Researcher: The target is a DUF2124 domain-containing protein from Methanobrevibacter: MEDVSEFKGINGQLVSFKNEVEGADKITFIGSPGVCTPFAELLSYAVRNKENHFIPLLDIDDAHQFEFKPYGMVLKDEVSNPRDADVVVLLGGLTMPKYEVAFDDLNALIGDVLKEDGKIVGVCFMDMFAKAGWLDKVDFDSVIDASILGVVKK

The starting binder is: GKTKAELELEAAYEMFELPSRLIAAFLAKQRRLAAEEPELFGENLEFGIDENGRPLEGASYFERALAEFDEELIPAQKDFLAEVAAR

Folding the sequences together gives this model.
């Protein structure tokens, strides 16, 4: 993957994300329920006119839909159907060793969630997916990688 | 002692966790403000921040606060990166 654009700060990350998913109607985030949730809330807020779902870790049966509120996105209480997504968003917190994510399980989950021609978008900091060895194991269409200055990789 | 590679990996996870905590605090503050002053908050479905991170005309209170949030986040990230460089 190579750098194709640059951005600055969290707002640059949100605008870059909005551009990467512009054509999508349904987006499903996959991340840790703790450290990834604040990012999913802001990312979904930037595209709040779309259908946004969140899967905690690999538990597809515990998916919940984001609901737009004037003060930010909030996960609804009822379980939702995250399948048939135009975009799957993988959040960098998934790479932390404590979650013990196996690539075969992750790729099976992505196959269950993502439409046939759908996109896989990564969102992380400090080149986390590359450092964790995920770029060779997951077929990312793009990665939005942040620090103080961020890049979009394709 | 830790190797350089181990320190770099720890720094990457810390750099992910730091903005996560700051964003969580920002969101909690907006929820409190909305409970106290709900009339400030709008329901516009279009994202009100432009390509340069600036609030658009008609941006909500949430979006104006979000546009200012980088001014707090960027210095915290720079301080962290300076600390890592000194390790």
């Amino acid at each position: 993957m190579e750098d194709v654009s640059e951005f600055k700060g969290i707002n640059g990350q949100l605008v870059s994300f909005k551009n990467e998913v512009e054509g999508a109607d349904k987006i499903t985030f996959i991340g840790s329920p703790g450290v990834c949730t604040p990012f999913a809330e802001l990312l979904s807020y930037a595209v709040r006119n779309k259908e946004n779902h969140f899967i905690p870790l690999l538990d597809i049966d515990d998916a919940h839909q984001f609901e737009f509120k004037p003060y930010g996105m909030v996960l609804k209480d009822e379980v939702s159907n995250p399948r048939d997504a135009d975009v799957v968003v993988l959040l960098g917190g998934l790479t932390m060793p404590k979650y013990e994510v196996a690539f075969d399980d992750l790729n099976a989950l992505i196959g269950d969630v993502l439409k046939e021609d759908g996109k896989i978008v990564g969102v992380c900091f400090m080149d986390m997916f590359a450092k964790a060895g995920w770029l060779d194991k997951v077929d990312f269409d793009s990665v939005i990688d942040a620090s103080i200055l961020g890049v979009v990789k394709k | 002692g830790k190797t350089k590679a181990e320190l770099e990996l720890e720094a990457a996870y810390e750099m992910f966790e730091l903005p996560s905590r700051l964003i969580a605090a920002f969101l909690a503050k907006q929820r409190r403000l909305a409970a106290e002053e709900p009339e400030l908050f709008g329901e516009n479905l279009e994202f009100g921040i432009d390509e340069n991170g600036r609030p658009l005309e008609g941006a909500s209170y949430f979006e104006r606060a979000l546009a200012e949030f980088d001014e707090e986040l960027i210095p915290a990230q720079k301080d962290f990166l300076a600390e890592v460089a000194a390790r």

Modeller: Every structure and outcome here is a computed prediction, with no binding measured.

Researcher: What is the predicted binding consequence of changing the binder's glutamate 63 to tyrosine?

Modeller: Decline. In helix 2, Glu63 hydrogen-bonds to target Tyr45 and forms a salt bridge with target Arg48. Tyrosine still touches both, but gives up the Tyr45 hydrogen bond and the charge pairing, which probably explains the drop. The starting binder remains the template, our best design so far.

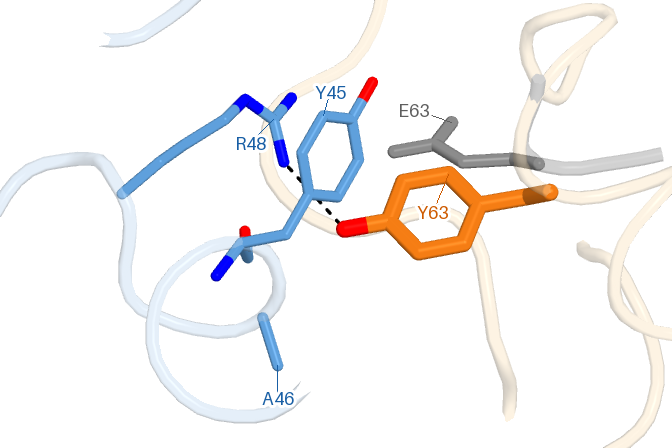
Glutamate 63 to tyrosine, with the old side chain gray, the new one orange, and target Tyr45 and Arg48 blue. Throughout, dashed lines are the polar contacts of just the one model drawn; the description keeps to bonds found in a majority of the models.

Researcher: Is leucine 27 to phenylalanine likely to harm binding?

Modeller: Yes, it is predicted to be harmful. Leu27, in helix 1, rests against target Pro38 and Glu41. The ring trades Pro38 for target Leu42 and Gly72, while binder Ile23 loses target Ile10. The extra bulk may disturb neighbouring packing.

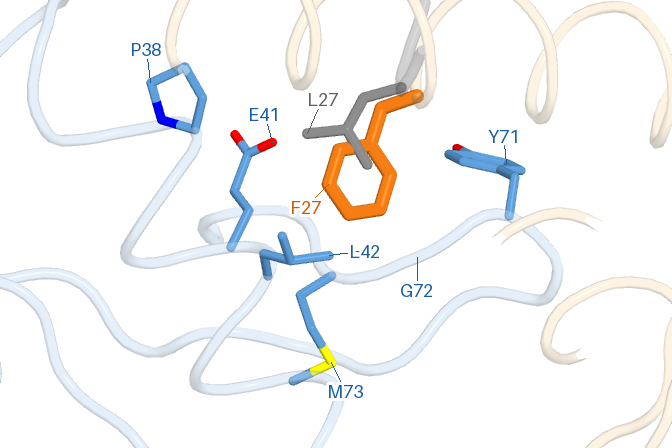
Leucine 27 to phenylalanine, with target Pro38, Glu41, Leu42 and Gly72.

Researcher: Is predicted binding better after phenylalanine 16 to tyrosine, or not?

Modeller: Better, yes. This helix 1 ring sits among target Val35, Cys36, Phe39, Gly93, Phe125 and Met128. Tyrosine keeps them all and adds target Gly92 and Met96, so its hydroxyl seems to fill the pocket more completely. Tyr16 joins the template.

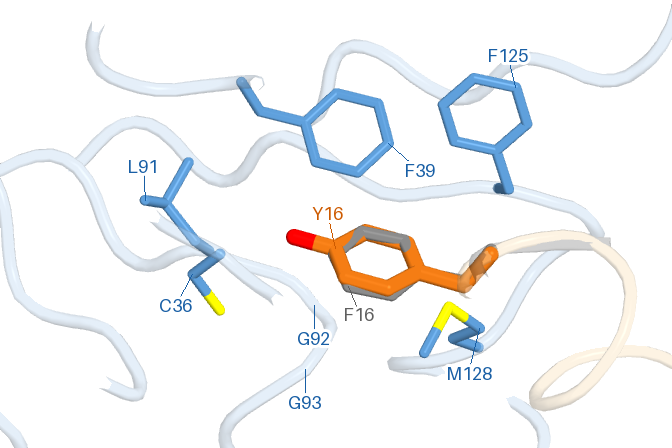
Phenylalanine 16 to tyrosine, with target Phe39, Gly92, Gly93 and Phe125.

Researcher: How does the glutamate 17 to serine mutant compare with the template in predicted affinity?

Modeller: It falls short. Glu17 lies against target Met96 from helix 1. Serine hardly reaches it, suggesting that side-chain length matters here.

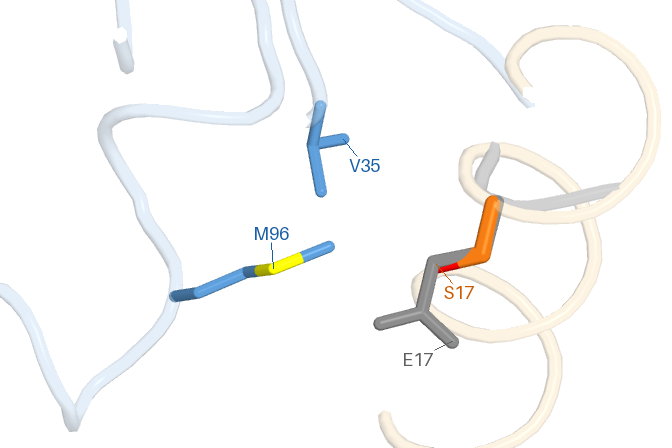
Glutamate 17 to serine, with target Val35 and Met96.

Researcher: Give me a verdict on the computed effect of leucine 9 to glutamate.

Modeller: Decline. Early in helix 1, Leu9 leans on target Lys131 and Ala132. Glutamate only grazes the lysine and forms no salt bridge, so it apparently surrenders nonpolar packing for nothing. Binder Met15, Ile74 and Leu81 also lose contacts.

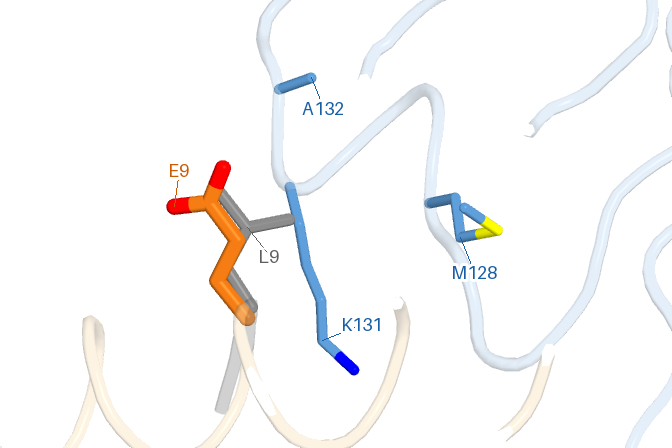
Leucine 9 to glutamate, with target Lys131 and Ala132.

Researcher: Is arginine 31 to valine expected to hurt binding?

Modeller: No, it is likely neutral. This helix 1 position loses its salt bridge to target Glu41 but stays against target Tyr71. The bridge may matter little, or a new hydrogen bond from binder Tyr16 to the target's Gly93 backbone may compensate. The template keeps arginine, since only improvements carry forward.

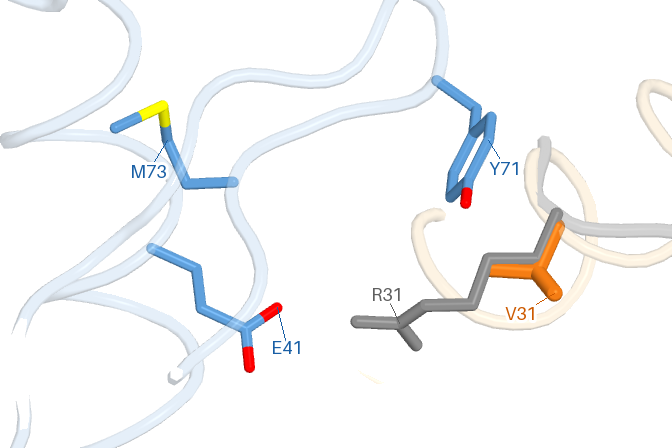
Arginine 31 to valine, with target Glu41 and Tyr71.

Researcher: With Tyr16 in place, is modelled binding better after leucine 27 to phenylalanine?

Modeller: No, it is far worse. Leucine here touches target Glu41. The ring again adds target Leu42 and Gly72, and binder Ile23 again loses target Ile10. Binder Arg31 also loses its salt bridge. Both attempts suggest that the ring crowds this site.

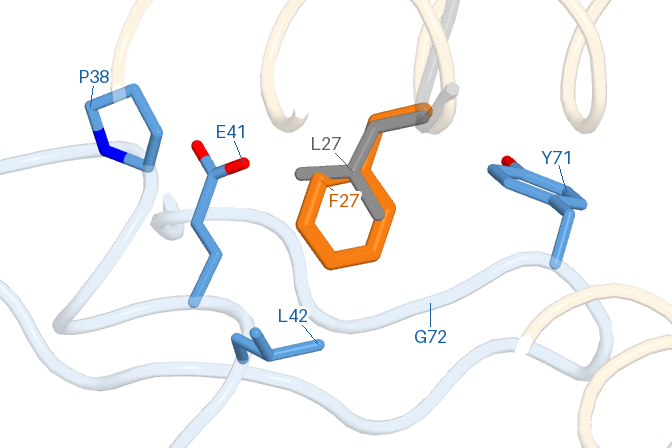
Leucine 27 to phenylalanine, with target Glu41, Leu42, Tyr71 and Gly72.

Researcher: How does leucine 45 to aspartate compare with the template in computed affinity?

Modeller: It outperforms the template and is carried forward. This loop leucine only brushes target Arg48, Asn49 and Phe68, and aspartate just brushes Arg48. The contacts don't explain the gain, though a negative charge near arginine may suit the spot better than an underused hydrophobic group.

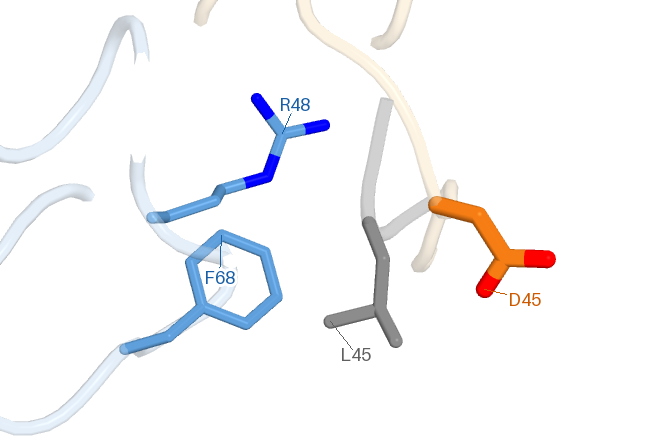
Leucine 45 to aspartate, with target Arg48 and Phe68.

Researcher: What is predicted for alanine 67 to arginine?

Modeller: Decline. Either residue makes only glancing contact with target Asn11 from helix 2, so the contacts leave this unexplained.

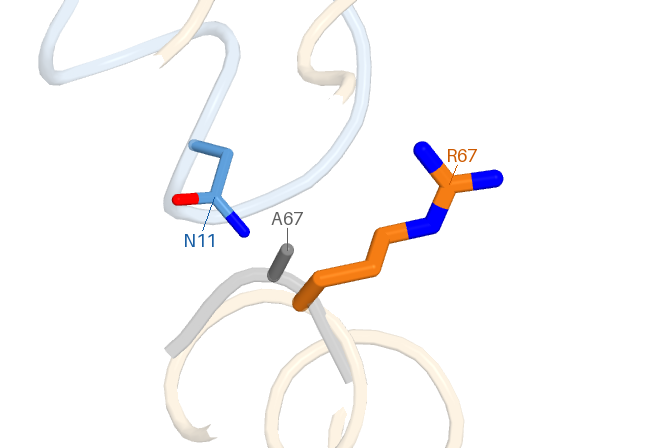
Alanine 67 to arginine, with target Asn11.

Researcher: Is alanine 12 to glycine likely to be harmful?

Modeller: Yes, weaker binding is predicted. The alanine methyl rests on target Met126, which glycine scarcely touches. Glycine's flexibility may also destabilize helix 1.

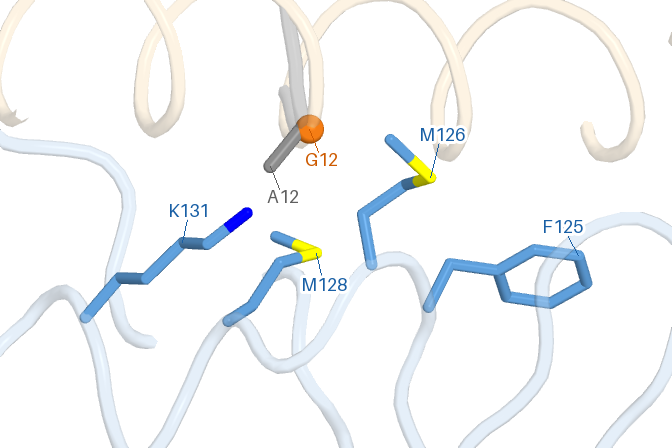
Alanine 12 to glycine, with target Met126 and Met128.

Researcher: Does glutamate 51 to leucine give better predicted binding, or not?

Modeller: Not better; it is about unchanged. Leucine settles against target Val15, which glutamate only skims, but added nonpolar contact from this loop position seems to bring little. Glu51 stays.

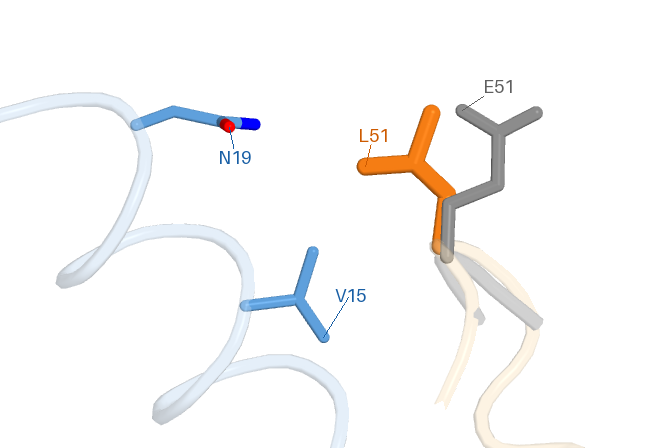
Glutamate 51 to leucine, with target Val15 and Asn19.

Researcher: Where does serine 20 to leucine stand against the template in modelled affinity?

Modeller: It falls short. Ser20, in helix 1, touches target Val35 and Phe39 and hydrogen-bonds to the Val35 backbone. Leucine reaches target Phe125 but cannot make that bond. Binder Tyr16 also loses target Val35 and Cys36, which suggests crowding.

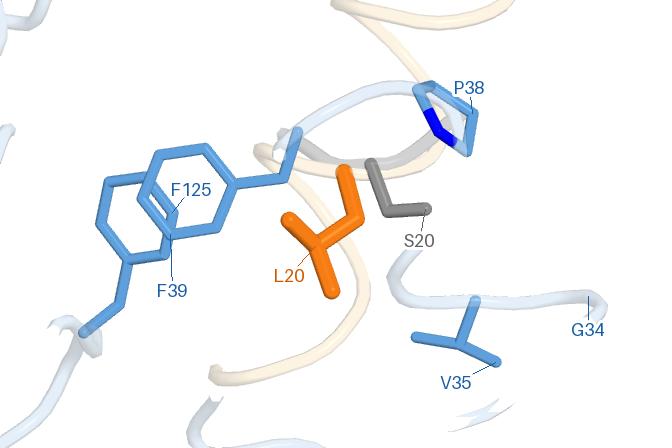
Serine 20 to leucine, with target Val35, Phe39 and Phe125.

Researcher: Describe the predicted binding consequence of lysine 78 to methionine.

Modeller: None. Both long side chains lie against target Ile148 from helix 2, so the charge appears dispensable. The template keeps lysine.

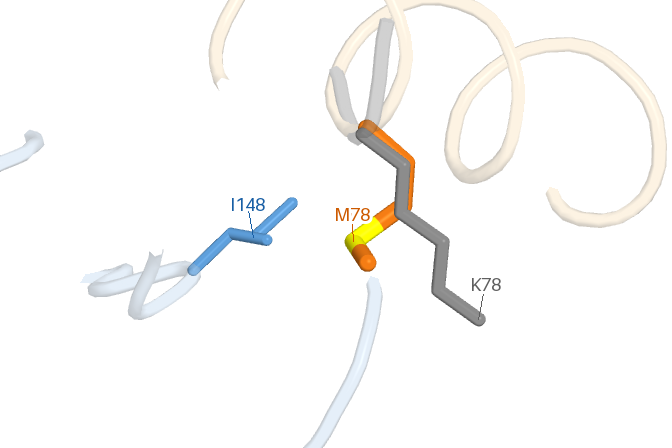
Lysine 78 to methionine, with target Ile148.

Researcher: Is phenylalanine 62 to tyrosine expected to damage binding?

Modeller: No, it is likely neutral. Either ring, in helix 2, meets target Tyr45, Tyr71 and Gly72. The hydroxyl finds no new target partner, and Phe62 stays.

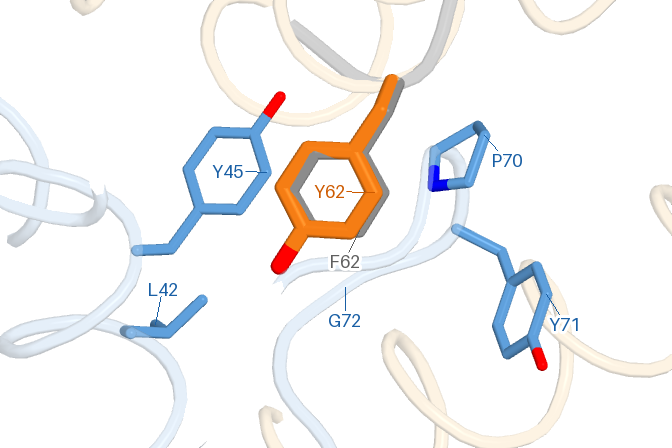
Phenylalanine 62 to tyrosine, with target Tyr45, Tyr71 and Gly72.

Researcher: Is computed binding better after leucine 66 to alanine?

Modeller: No, it is much worse. Leu66, in helix 2, touches target Leu42 and makes a backbone hydrogen bond to target Asn11. Both disappear, as does a hydrogen bond from binder Asp70 to that asparagine. Leucine's bulk plausibly seats the helix so that these polar bonds can form.

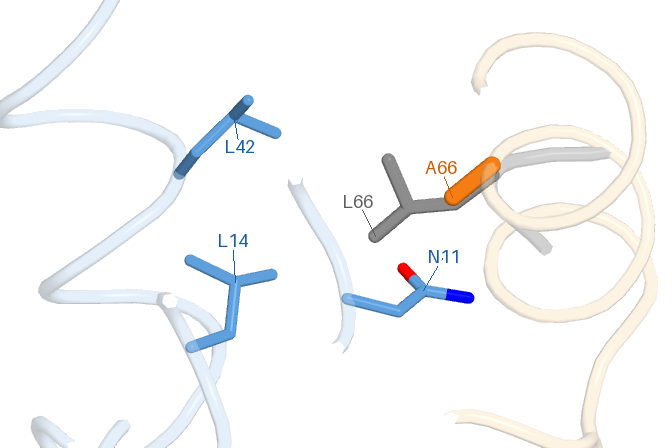
Leucine 66 to alanine, with target Asn11, Leu14 and Leu42.

Researcher: How does the serine 20 to glycine mutant compare in predicted affinity?

Modeller: It falls below the template. Glycine loses the hydrogen bond to target Val35 and barely reaches target Pro38 and Phe39. Since both larger and smaller replacements fare worse, serine's compact hydroxyl probably matters.

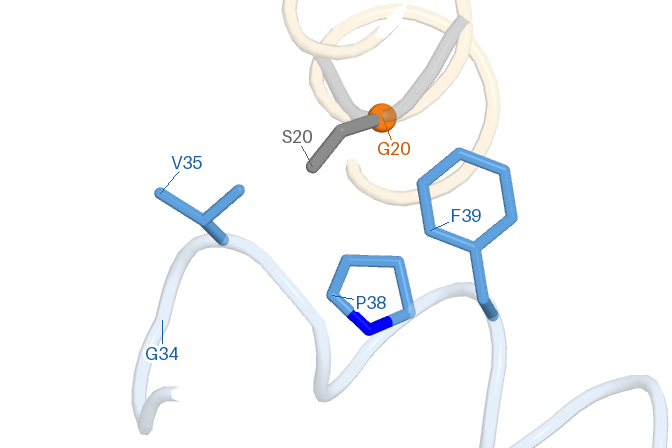
Serine 20 to glycine, with target Val35, Pro38 and Phe39.

Researcher: What is the modelled effect of phenylalanine 47 to tyrosine?

Modeller: None. This loop ring keeps target Lys18, Tyr45 and Ala46 while losing target Leu14. Either aromatic seems to serve, and Phe47 stays.

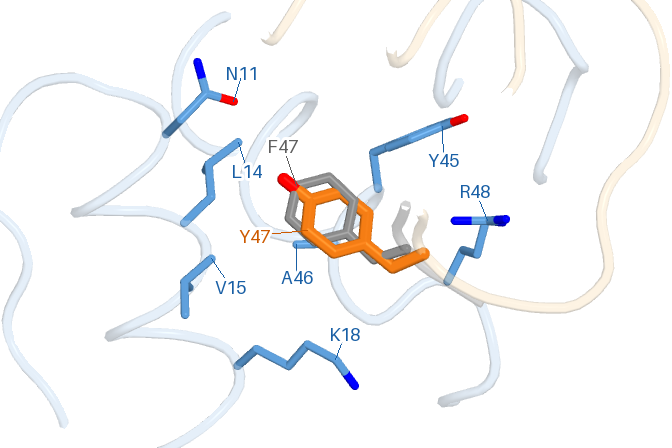
Phenylalanine 47 to tyrosine, with target Leu14, Lys18, Tyr45 and Ala46.

Researcher: Is proline 19 to asparagine likely to harm binding?

Modeller: No, it is predicted to help, and it enters the template. Both residues contact target Phe39 and Phe125. Asparagine restores the backbone NH that proline lacks, which may let helix 1 settle better. Consistent with that, binder Glu17 gains a salt bridge to target Lys98, and binder Leu27 gains contact with target Pro38.

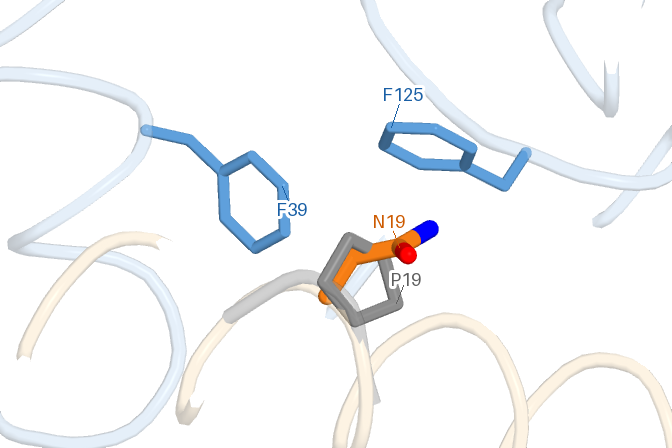
Proline 19 to asparagine, with target Phe39 and Phe125.

Researcher: Which design is best overall?

Modeller: The one combining phenylalanine 16 to tyrosine, leucine 45 to aspartate and proline 19 to asparagine. It is predicted to bind far better than the start, with a confidently modelled interface: GKTKAELELEAAYEMYELNSRLIAAFLAKQRRLAAEEPELFGENDEFGIDENGRPLEGASYFERALAEFDEELIPAQKDFLAEVAAR

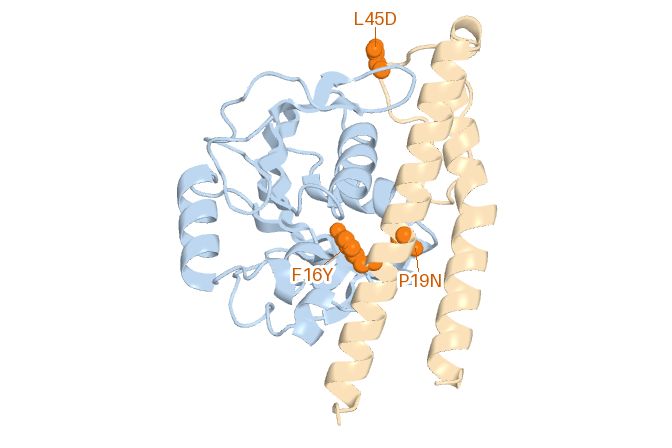
The final complex, with the target pale blue, the binder pale orange and the changed side chains as orange spheres.

Researcher: What does this target want from a binder?

Modeller: On helix 1, the predictions favor tyrosine at 16 in the pocket around target Phe39 and Phe125, serine at 20 for the target's Val35 backbone, and asparagine over proline at 19. Binder Leu9, Ala12, Glu17 and Leu27 supply the surrounding packing.

On helix 2, they favor leucine at 66 against target Leu42, and glutamate at 63 for target Tyr45 and Arg48. In the loop, they prefer aspartate to leucine at 45. Binder positions 47 and 62 accept phenylalanine or tyrosine, while 31, 51 and 78 tolerate the nonpolar replacements tried.

They argue against extra bulk at binder positions 20 and 27, shorter side chains at 12, 17, 20 and 66, glutamate at 9 and arginine at 67. The largest predicted penalties come from a ring at 27 and from trimming Leu66 to alanine.